# Nanobody swaps against a helix-turn-helix domain protein

Target, a helix-turn-helix domain protein from Pseudomonadota: MPISSPRHAHDPVLTALGDAIRRSRRARGISQEDLAHVSAVDRSYMSSIERGVQNPGLVSIVRIARAMDMTVTELMAEAEL

Starting nanobody: EVQLLESGGGEVQPGGSLRLSCAASGFTDDDRGMHWYRQAPGKQREWVSTILSNGLTLYASSVKGRFTISRDNAKNTLYLQMSSLRAEDTAVYYCAKLESSRPRSTVDIYWGQGTLVTVKP

The predicted pose of the binder on its target:
Amino acid sequence: MPISSPRHAHDPVLTALGDAIRRSRRARGISQEDLAHVSAVDRSYMSSIERGVQNPGLVSIVRIARAMDMTVTELMAEAEL
Amino acid sequence: EVQLLESGGGEVQPGGSLRLSCAASGFTDDDRGMHWYRQAPGKQREWVSTILSNGLTLYASSVKGRFTISRDNAKNTLYLQMSSLRAEDTAVYYCAKLESSRPRSTVDIYWGQGTLVTVKP
């Protein structure tokens, strides 16, 4: 369905996931650069994921969660998804 | 009743080595890794290294190639072998372990009391 309103919002799913990744990373004291490196994810891609402007694939989500010693289930719970 | 107790800190010259230990007890989550963190004076606590339950080791870029994390599962003890120490490595080093909260599957971080490592300028 095309956009039917002049207002746009970030996709709440991507915002929730990005916020959860950022909170979890910051709680663990990991820099965004180090998380990207140990997750084998491009640095700018990690930044866009955390900002909620990128829809990461499942493999990227798994890599990011594992790098933080979390399961995907736990990361999704943090995001309330 | 979860406990983490670090030891092995001390003073060392630049280029020197130290080995840190952390005895863990009271944890029930068998599928969880263990971690080292550090906090330099006036700075936020930062991640140093992780060993995951499957044995995979991860390192912050600032310590990779100089520090080696290992774990003795039989003794439930975590180690950090530090080599080629620099003044910037001066910090209180903390052992940490994550454990799931049952009602919500949230993850809590448990910290030790820390052990001081001082690298003389």
């Amino acid at each position: 369905m095309p956009i039917s309103s002049p207002r746009h919002a970030h996709d709440p799913v991507l915002t929730a996931l990005g916020d959860a990744i950022r909170r979890s990373r910051r709680a663990r004291g990991i820099s965004q650069e180090d998380l990207a490196h140990v997750s084998a994810v491009d640095r700018s891609y990690m930044s866009s994921i955390e900002r909620g402007v990128q829809n990461p694939g499942l493999v990227s989500i798994v890599r990011i969660a594992r790098a933080m010693d979390m399961t995907v289930t736990e990361l999704m719970a943090e995001a309330e998804l | 009743e979860v406990q983490l107790l670090e030891s092995g800190g001390g003073e060392v010259q630049p280029g020197g080595s130290l080995r840190l230990s952390c005895a863990a007890s009271g944890f029930t989550d068998d599928d969880r890794g263990m971690h080292w963190y550090r906090q330099a004076p006036g700075k936020q606590r930062e991640w140093v290294s992780t060993i995951l339950s499957n044995g995979l080791t991860l390192y912050a870029s600032s310590v990779k190639g100089r520090f080696t994390i290992s774990r003795d599962n039989a003794k439930n003890t975590l180690y950090l072998q530090m080599s080629s120490l620099r003044a910037e490595d001066t910090a209180v080093y903390y052992c940490a372990k994550l454990e799931s909260s049952r009602p919500r599957s949230t993850v809590d971080i448990y910290w030790g009391q820390g052990t001081l490592v001082t690298v003389k300028p």

The site spans target helices and their connecting loops. Target D69 takes hydrogen bonds from binder R32, G33 and H35, with binder L52 and L98 packed against it. Target E74 pairs with binder R32 and S100. Framework residues Y37, W47 and S61 hold target R28, G29, I30 and D34, while binder L58 covers target V38 and A67.

All structures and outcomes here are computed from models of the interface, and none is measured. Every swap is in the binder.

## L58→T, L98→E, R104→D, I109→L

With L58→T, L98→E, R104→D and I109→L, predicted affinity is much lower than at the start. The mutant has no reliably modelled pose, so explanations are inferences: E98 would put an acid beside target D69, and threonine offers less hydrophobic surface to target V38 and A67.

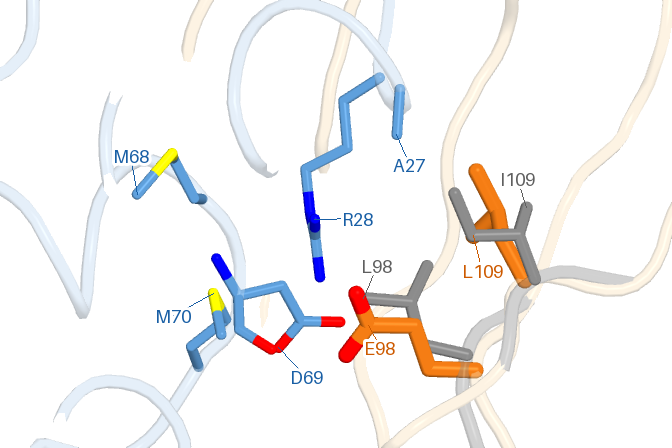
L98→E and I109→L are overlaid on the earlier pose near target R28 and D69, with old side chains gray, new ones orange and target residues blue. These views use one predicted model apiece and draw its polar contacts as dashes; the text goes by what most predictions agree on, which may be fewer bonds.

## R32→Q, G33→D, R104→L, I109→V

R32→Q, G33→D, R104→L and I109→V are expected to hurt badly, and the complex cannot be modelled with confidence. Glutamine cannot keep R32's salt bridge to target E74. Aspartate at 33 probably crowds and repels target D69, which hydrogen-bonds to the glycine's backbone.

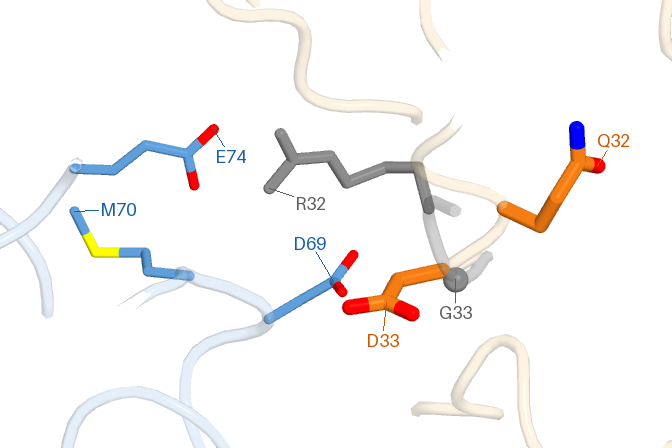
R32→Q and G33→D are overlaid on the earlier pose beside target D69 and E74.

## G33→R, L52→N, L58→Y

Combining G33→R, L52→N and L58→Y sharply lowers predicted affinity. No dependable pose emerges. Arginine complements target D69 in charge but may not fit where glycine sits, and both leucines give way to more polar side chains at packing positions.

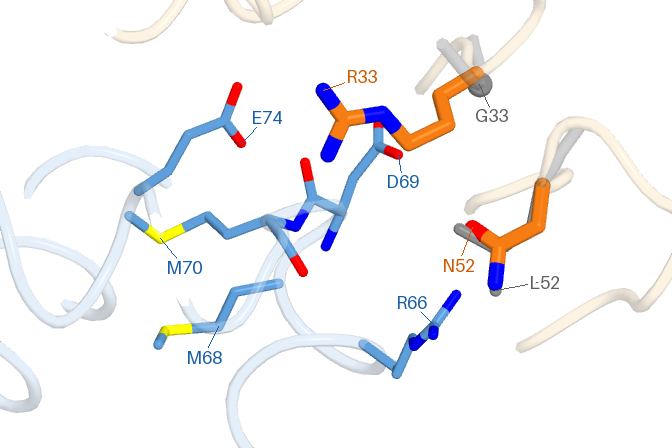
G33→R and L52→N appear on the earlier pose near target R66 and D69.

## L56→E, V107→P

L56→E with V107→P gives higher predicted affinity, and this mutant becomes the running best. E56 brings a complementary charge to the fringe of target R66, where leucine had no stable contact. P107 packs against target E74 as valine did. Proline may also shape CDR3, since binder R104 now reaches target T73 and binder T106 hydrogen-bonds to target E78. Either swap could be responsible.

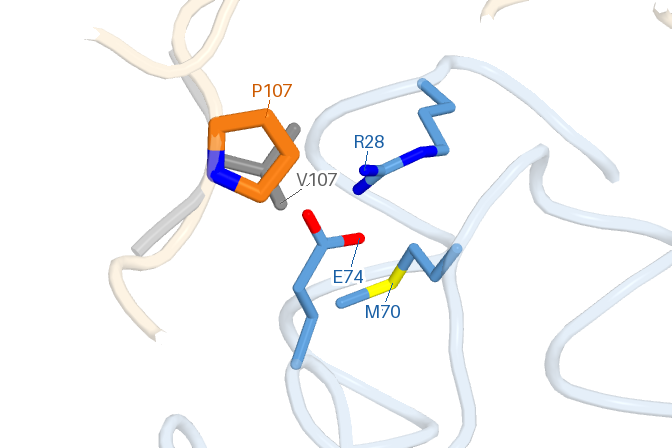
V107→P is shown with target R28, M70 and E74.

## S100→N, S105→K

S100→N and S105→K leave predicted affinity about the same, and neither is kept. Asparagine preserves serine's hydrogen bond to target E74, while K105 only grazes target E74 and A77, without a salt bridge. Binder R104 loses its packing against target T73.

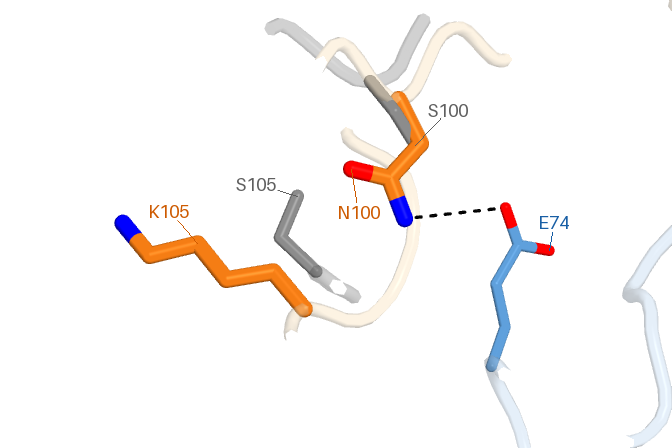
S100→N and S105→K are shown beside target E74.

## S100→N, R102→L, S105→K

S100→N, R102→L and S105→K are expected to make little difference, so the running best stands. Position 102 has no lasting target contact as either residue, and N100 again bonds to target E74. Binder T106 trades its hydrogen bond to target E78 for packing, and binder R104 leaves target T73.

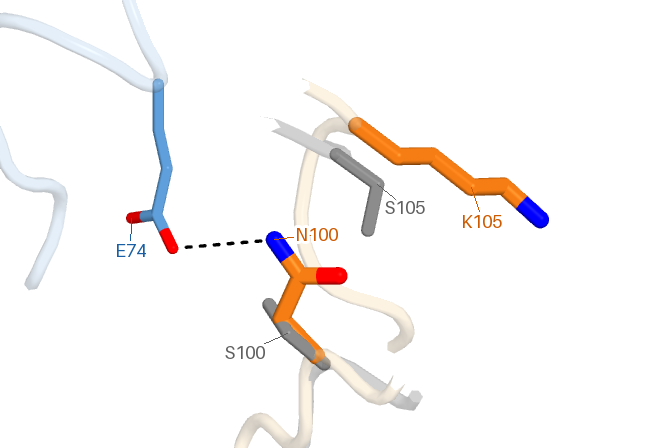
Target E74 is drawn with this mutant's S100→N and S105→K.

## L52→Y, L98→E, T106→R

After L52→Y, L98→E and T106→R, predicted affinity is far lower. Several new contacts look attractive: Y52 hydrogen-bonds to the backbone of target R66, and E98 and R106 form salt bridges with target R28 and E78, respectively. However, E98 also sits near the like charge of target D69, and the binder loses its packing against target A67 and T73 and its S100 bond to target E74. These costs plausibly outweigh the added pairs.

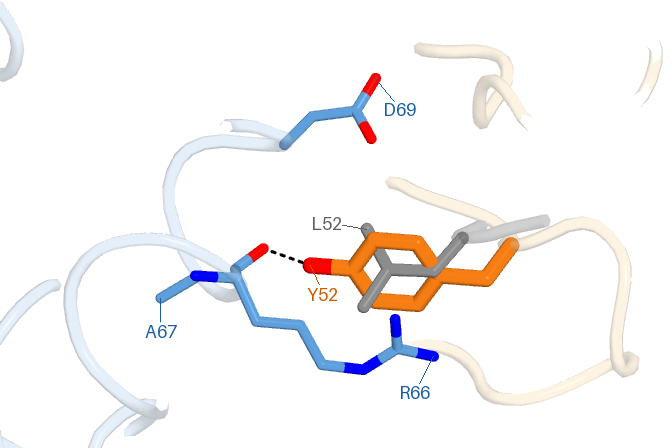
L52→Y is shown against target R66, A67 and D69.

## L52→I, N54→D, L58→Q, S105→L

The mutant carrying L52→I, N54→D, L58→Q and S105→L is predicted to bind much more weakly, and its placement is uncertain. Polar glutamine may suit target V38 and A67 poorly, and isoleucine's branching may disturb the fit against target R66 and D69.

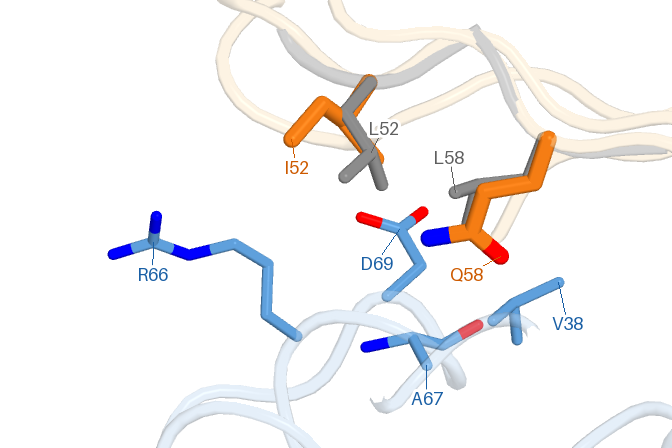
L58→Q and L52→I appear on the earlier pose with target V38, R66, A67 and D69.

## G33→R, L52→K, S100→K

G33→R, L52→K and S100→K are expected to hurt severely. No trustworthy pose is found, although the added positive charges might seem suited to target D69 and E74. Long side chains may lack room here, and K52 would also lie near positive target R66.

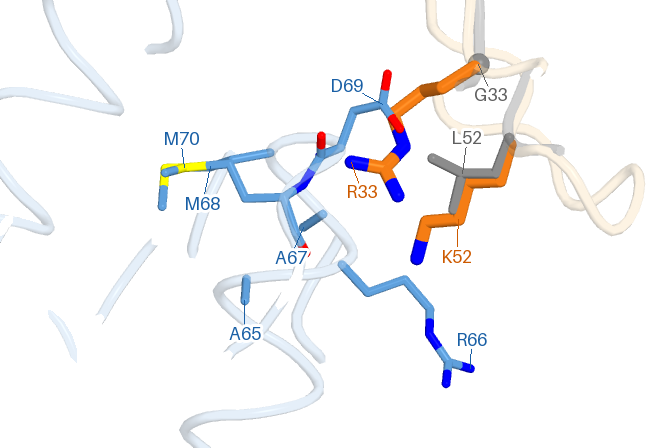
G33→R and L52→K are overlaid on the earlier pose along target A65 to M70.

## N54→D, L98→I, S100→N

Together, N54→D, L98→I and S100→N are expected to help, and all three enter the running best. D54 turns a glancing contact with target R66 into a salt bridge. I98, like leucine, only brushes target R28 and D69, while N100 hydrogen-bonds to both target R28 and E74.

CDR3 contacts rearrange: binder P103 meets target A77, binder P107 leaves target E74, and the bond to target E78 passes from binder T106 to the R104 backbone. S100→N brought no gain in earlier combinations, so any benefit from it probably depends on its neighbours.

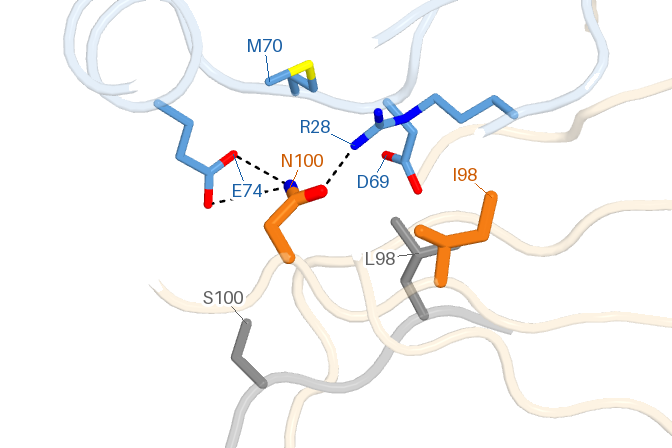
S100→N and L98→I are shown near target R28, D69 and E74, with the old binder overlaid on the new pose.

## L52→P, D54→I, N100→S, R104→P

With L52→P, D54→I, N100→S and R104→P, predicted affinity falls steeply. Positions 52 and 54 lose their hold on the target, and target R66 loses its salt bridges to both binder D54 and E56. S100 merely skims target E74. Proline at 104 gives up arginine's salt bridge to target E80 and backbone bond to target E78.

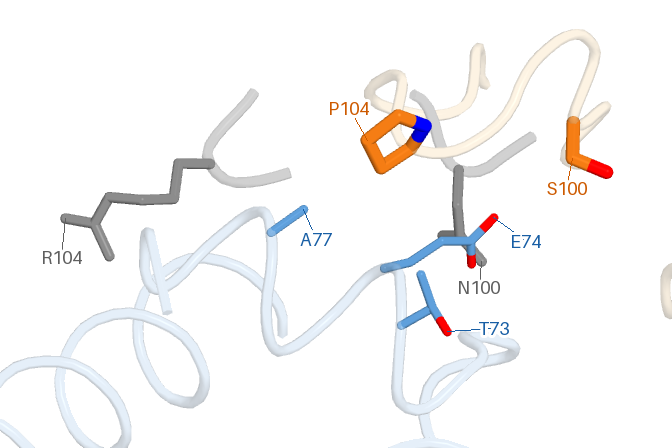
R104→P and N100→S are shown near target T73, E74 and A77, with the old binder overlaid on the new pose.

## G33→N, I98→D, P103→M

G33→N, I98→D and P103→M give much lower predicted affinity, with no reliable pose to inspect. The likely trouble is around target D69, where N33 adds bulk and D98 adds a like charge. M103 also replaces a proline that rested on target A77.

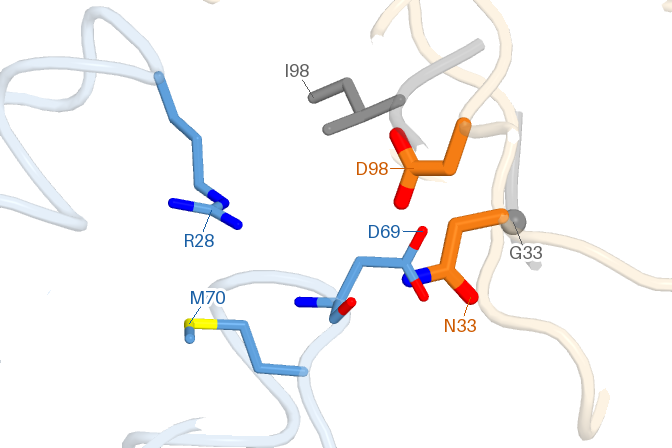
G33→N and I98→D appear on the earlier pose beside target R28, D69 and M70.

## L52→N, P103→A

The pair L52→N and P103→A is expected to hurt greatly. Leucine packed against target R66 and D69, whereas asparagine only brushes R66. A103 loses proline's contact with target A77. Binder W47 and L58 also lose packing against target D34 and A67, respectively, suggesting that the interface loosens beyond the swapped positions.

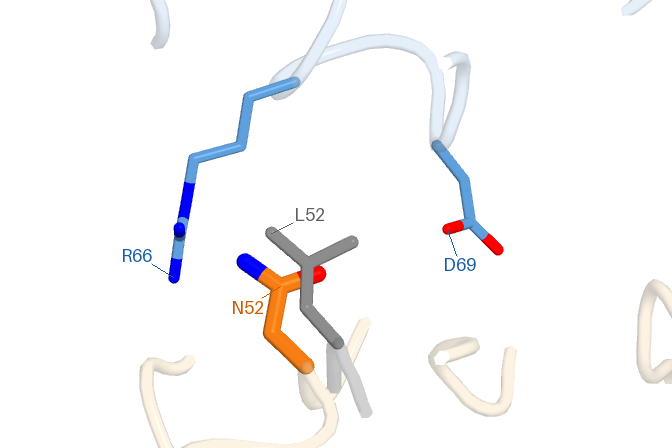
L52→N is shown with target R66 and D69.

## G33→N, L58→Y, N100→L, R104→Q

For G33→N, L58→Y, N100→L and R104→Q, predicted affinity is far below that of the running best. The binding mode is unresolved. Leucine cannot make N100's side-chain hydrogen bonds, glutamine cannot form a salt bridge with target E80, and N33 may again crowd target D69. The part played by Y58 cannot be separated out.

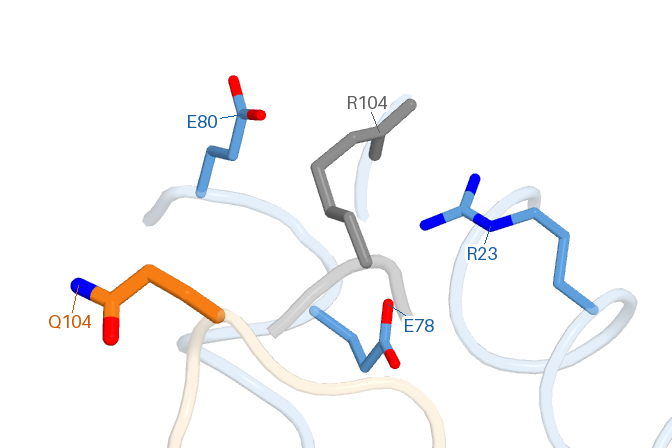
R104→Q is overlaid on the earlier pose among target R23, E78 and E80.

## R32→Y, P103→G, S105→G

R32→Y, P103→G and S105→G lower predicted affinity by a wide margin, leaving no convincing pose. Tyrosine lacks the charge that pairs R32 with target E74, and two new glycines may make CDR3 too flexible.

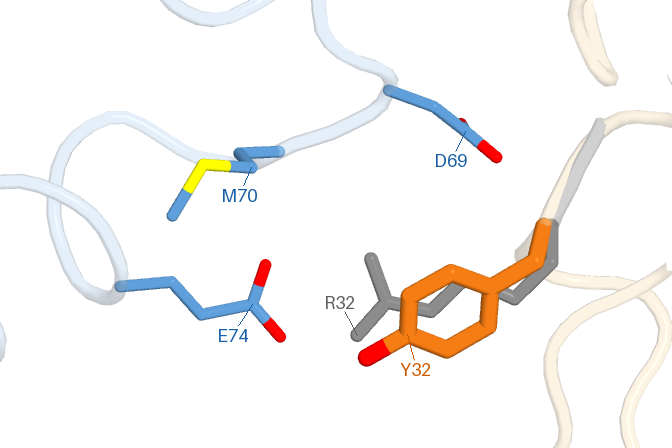
R32→Y appears on the earlier pose near target D69, M70 and E74.

## R32→Y, L52→N, I109→K

Making R32→Y, L52→N and I109→K is expected to hurt heavily, and the nanobody cannot be placed with confidence. It probably forfeits both the R32 salt bridge to target E74 and the L52 packing against target R66 and D69. I109 had only slight contact with target A27 to lose.

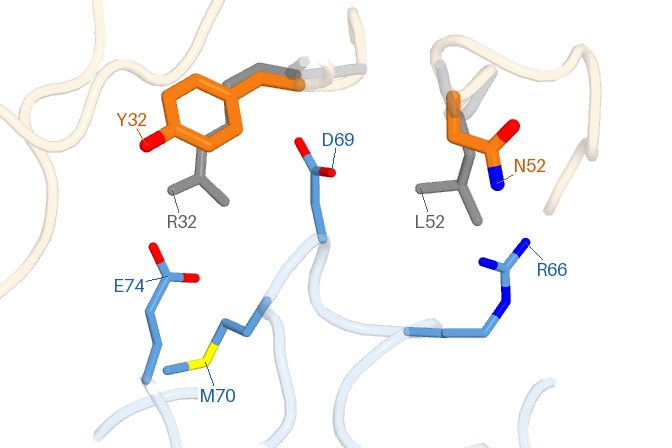
R32→Y and L52→N are overlaid on the earlier pose with target R66, D69 and E74.

## L58→F, P103→G, S105→K, T106→G

With L58→F, P103→G, S105→K and T106→G, predicted affinity is higher, and all four join the running best. Phenylalanine keeps leucine's packing against target V38 and A67, and its larger ring also reaches target R66. G106 makes a backbone hydrogen bond to target E78 as binder R104 loses its own. G103 and K105 touch the target only lightly.

Binder I98 and P107 now pack against target R28, and binder N100 bonds to the backbone of target D69, though binder K64 loses a bond to target H37. The gain may come from the ring, the resettled loop or both.

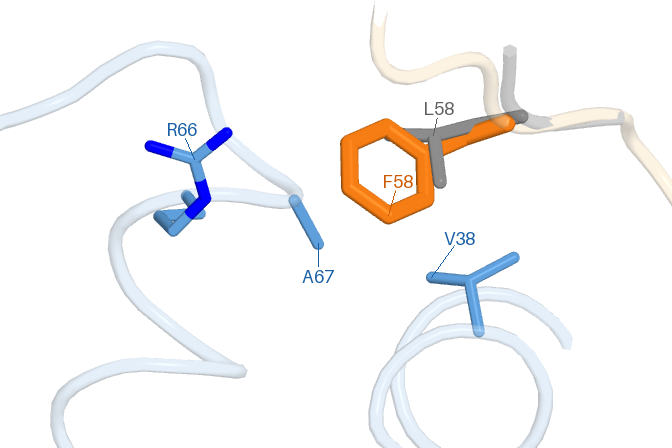
L58→F is shown against target V38, R66 and A67.

## D30→S, S101→R

D30→S and S101→R leave predicted affinity essentially unchanged and are not carried forward. Binder position 30 has no stable target contact before or after. R101 only grazes target E78, so its charge finds no firm partner.

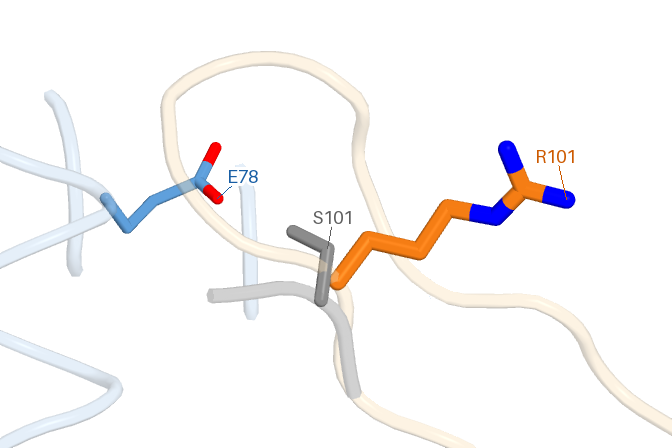
S101→R is shown beside target E78.

## R32→Y, L52→I, P107→I

R32→Y, L52→I and P107→I bring a large drop in predicted affinity. Without a dependable pose the cause is uncertain, but tyrosine again removes the charge facing target E74. The isoleucines may also fit less well than L52 against target R66 and D69, or P107 against target A27 and R28.

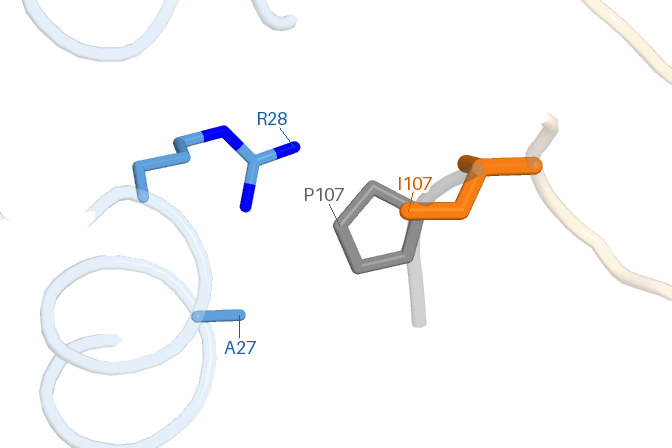
P107→I appears on the earlier pose with target A27 and R28.

## The final design and what the target wants

The overall best carries N54→D, L56→E, L58→F, L98→I, S100→N, P103→G, S105→K, T106→G and V107→P. Its predicted affinity is much higher than the starting nanobody's, and its interface is modelled with confidence.

Final sequence: EVQLLESGGGEVQPGGSLRLSCAASGFTDDDRGMHWYRQAPGKQREWVSTILSDGETFYASSVKGRFTISRDNAKNTLYLQMSSLRAEDTAVYYCAKIENSRGRKGPDIYWGQGTLVTVKP

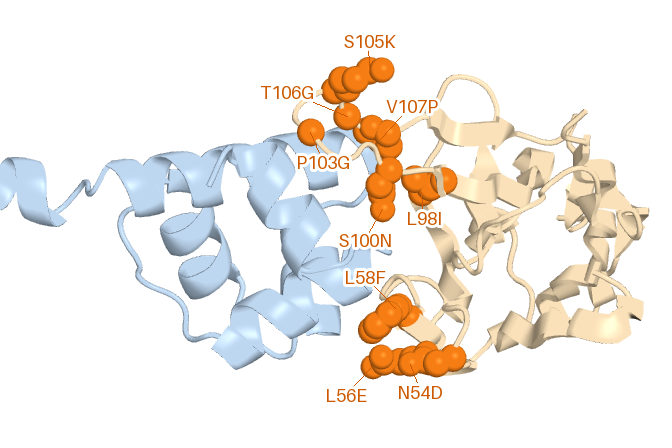
The whole final complex shows the target in pale blue, the binder in pale orange and side chains changed from the start as orange spheres.

Around target D69 and E74, the predictions favor binder R32 for a salt bridge, G33 for a close backbone bond, and H35 and N100 for further hydrogen bonds. Around target R66, they favor acids at binder 54 and 56, alongside hydrophobic L52 and F58, the latter also covering target V38 and A67. Nonpolar binder I98 and P107 pack against target R28, and the binder G106 backbone reaches target E78. Framework Y37, W47 and S61 anchor the stretch from target R28 to D34, though they are never varied.

The predictions disfavor replacing binder R32, G33 or L52, putting an acid at 98, or putting a polar residue at 58. Every such mutant has much lower predicted affinity, although each carries other swaps, so individual blame remains an inference. Positive charges added at the fringe, at binder 101 or 105, show no clear benefit of their own.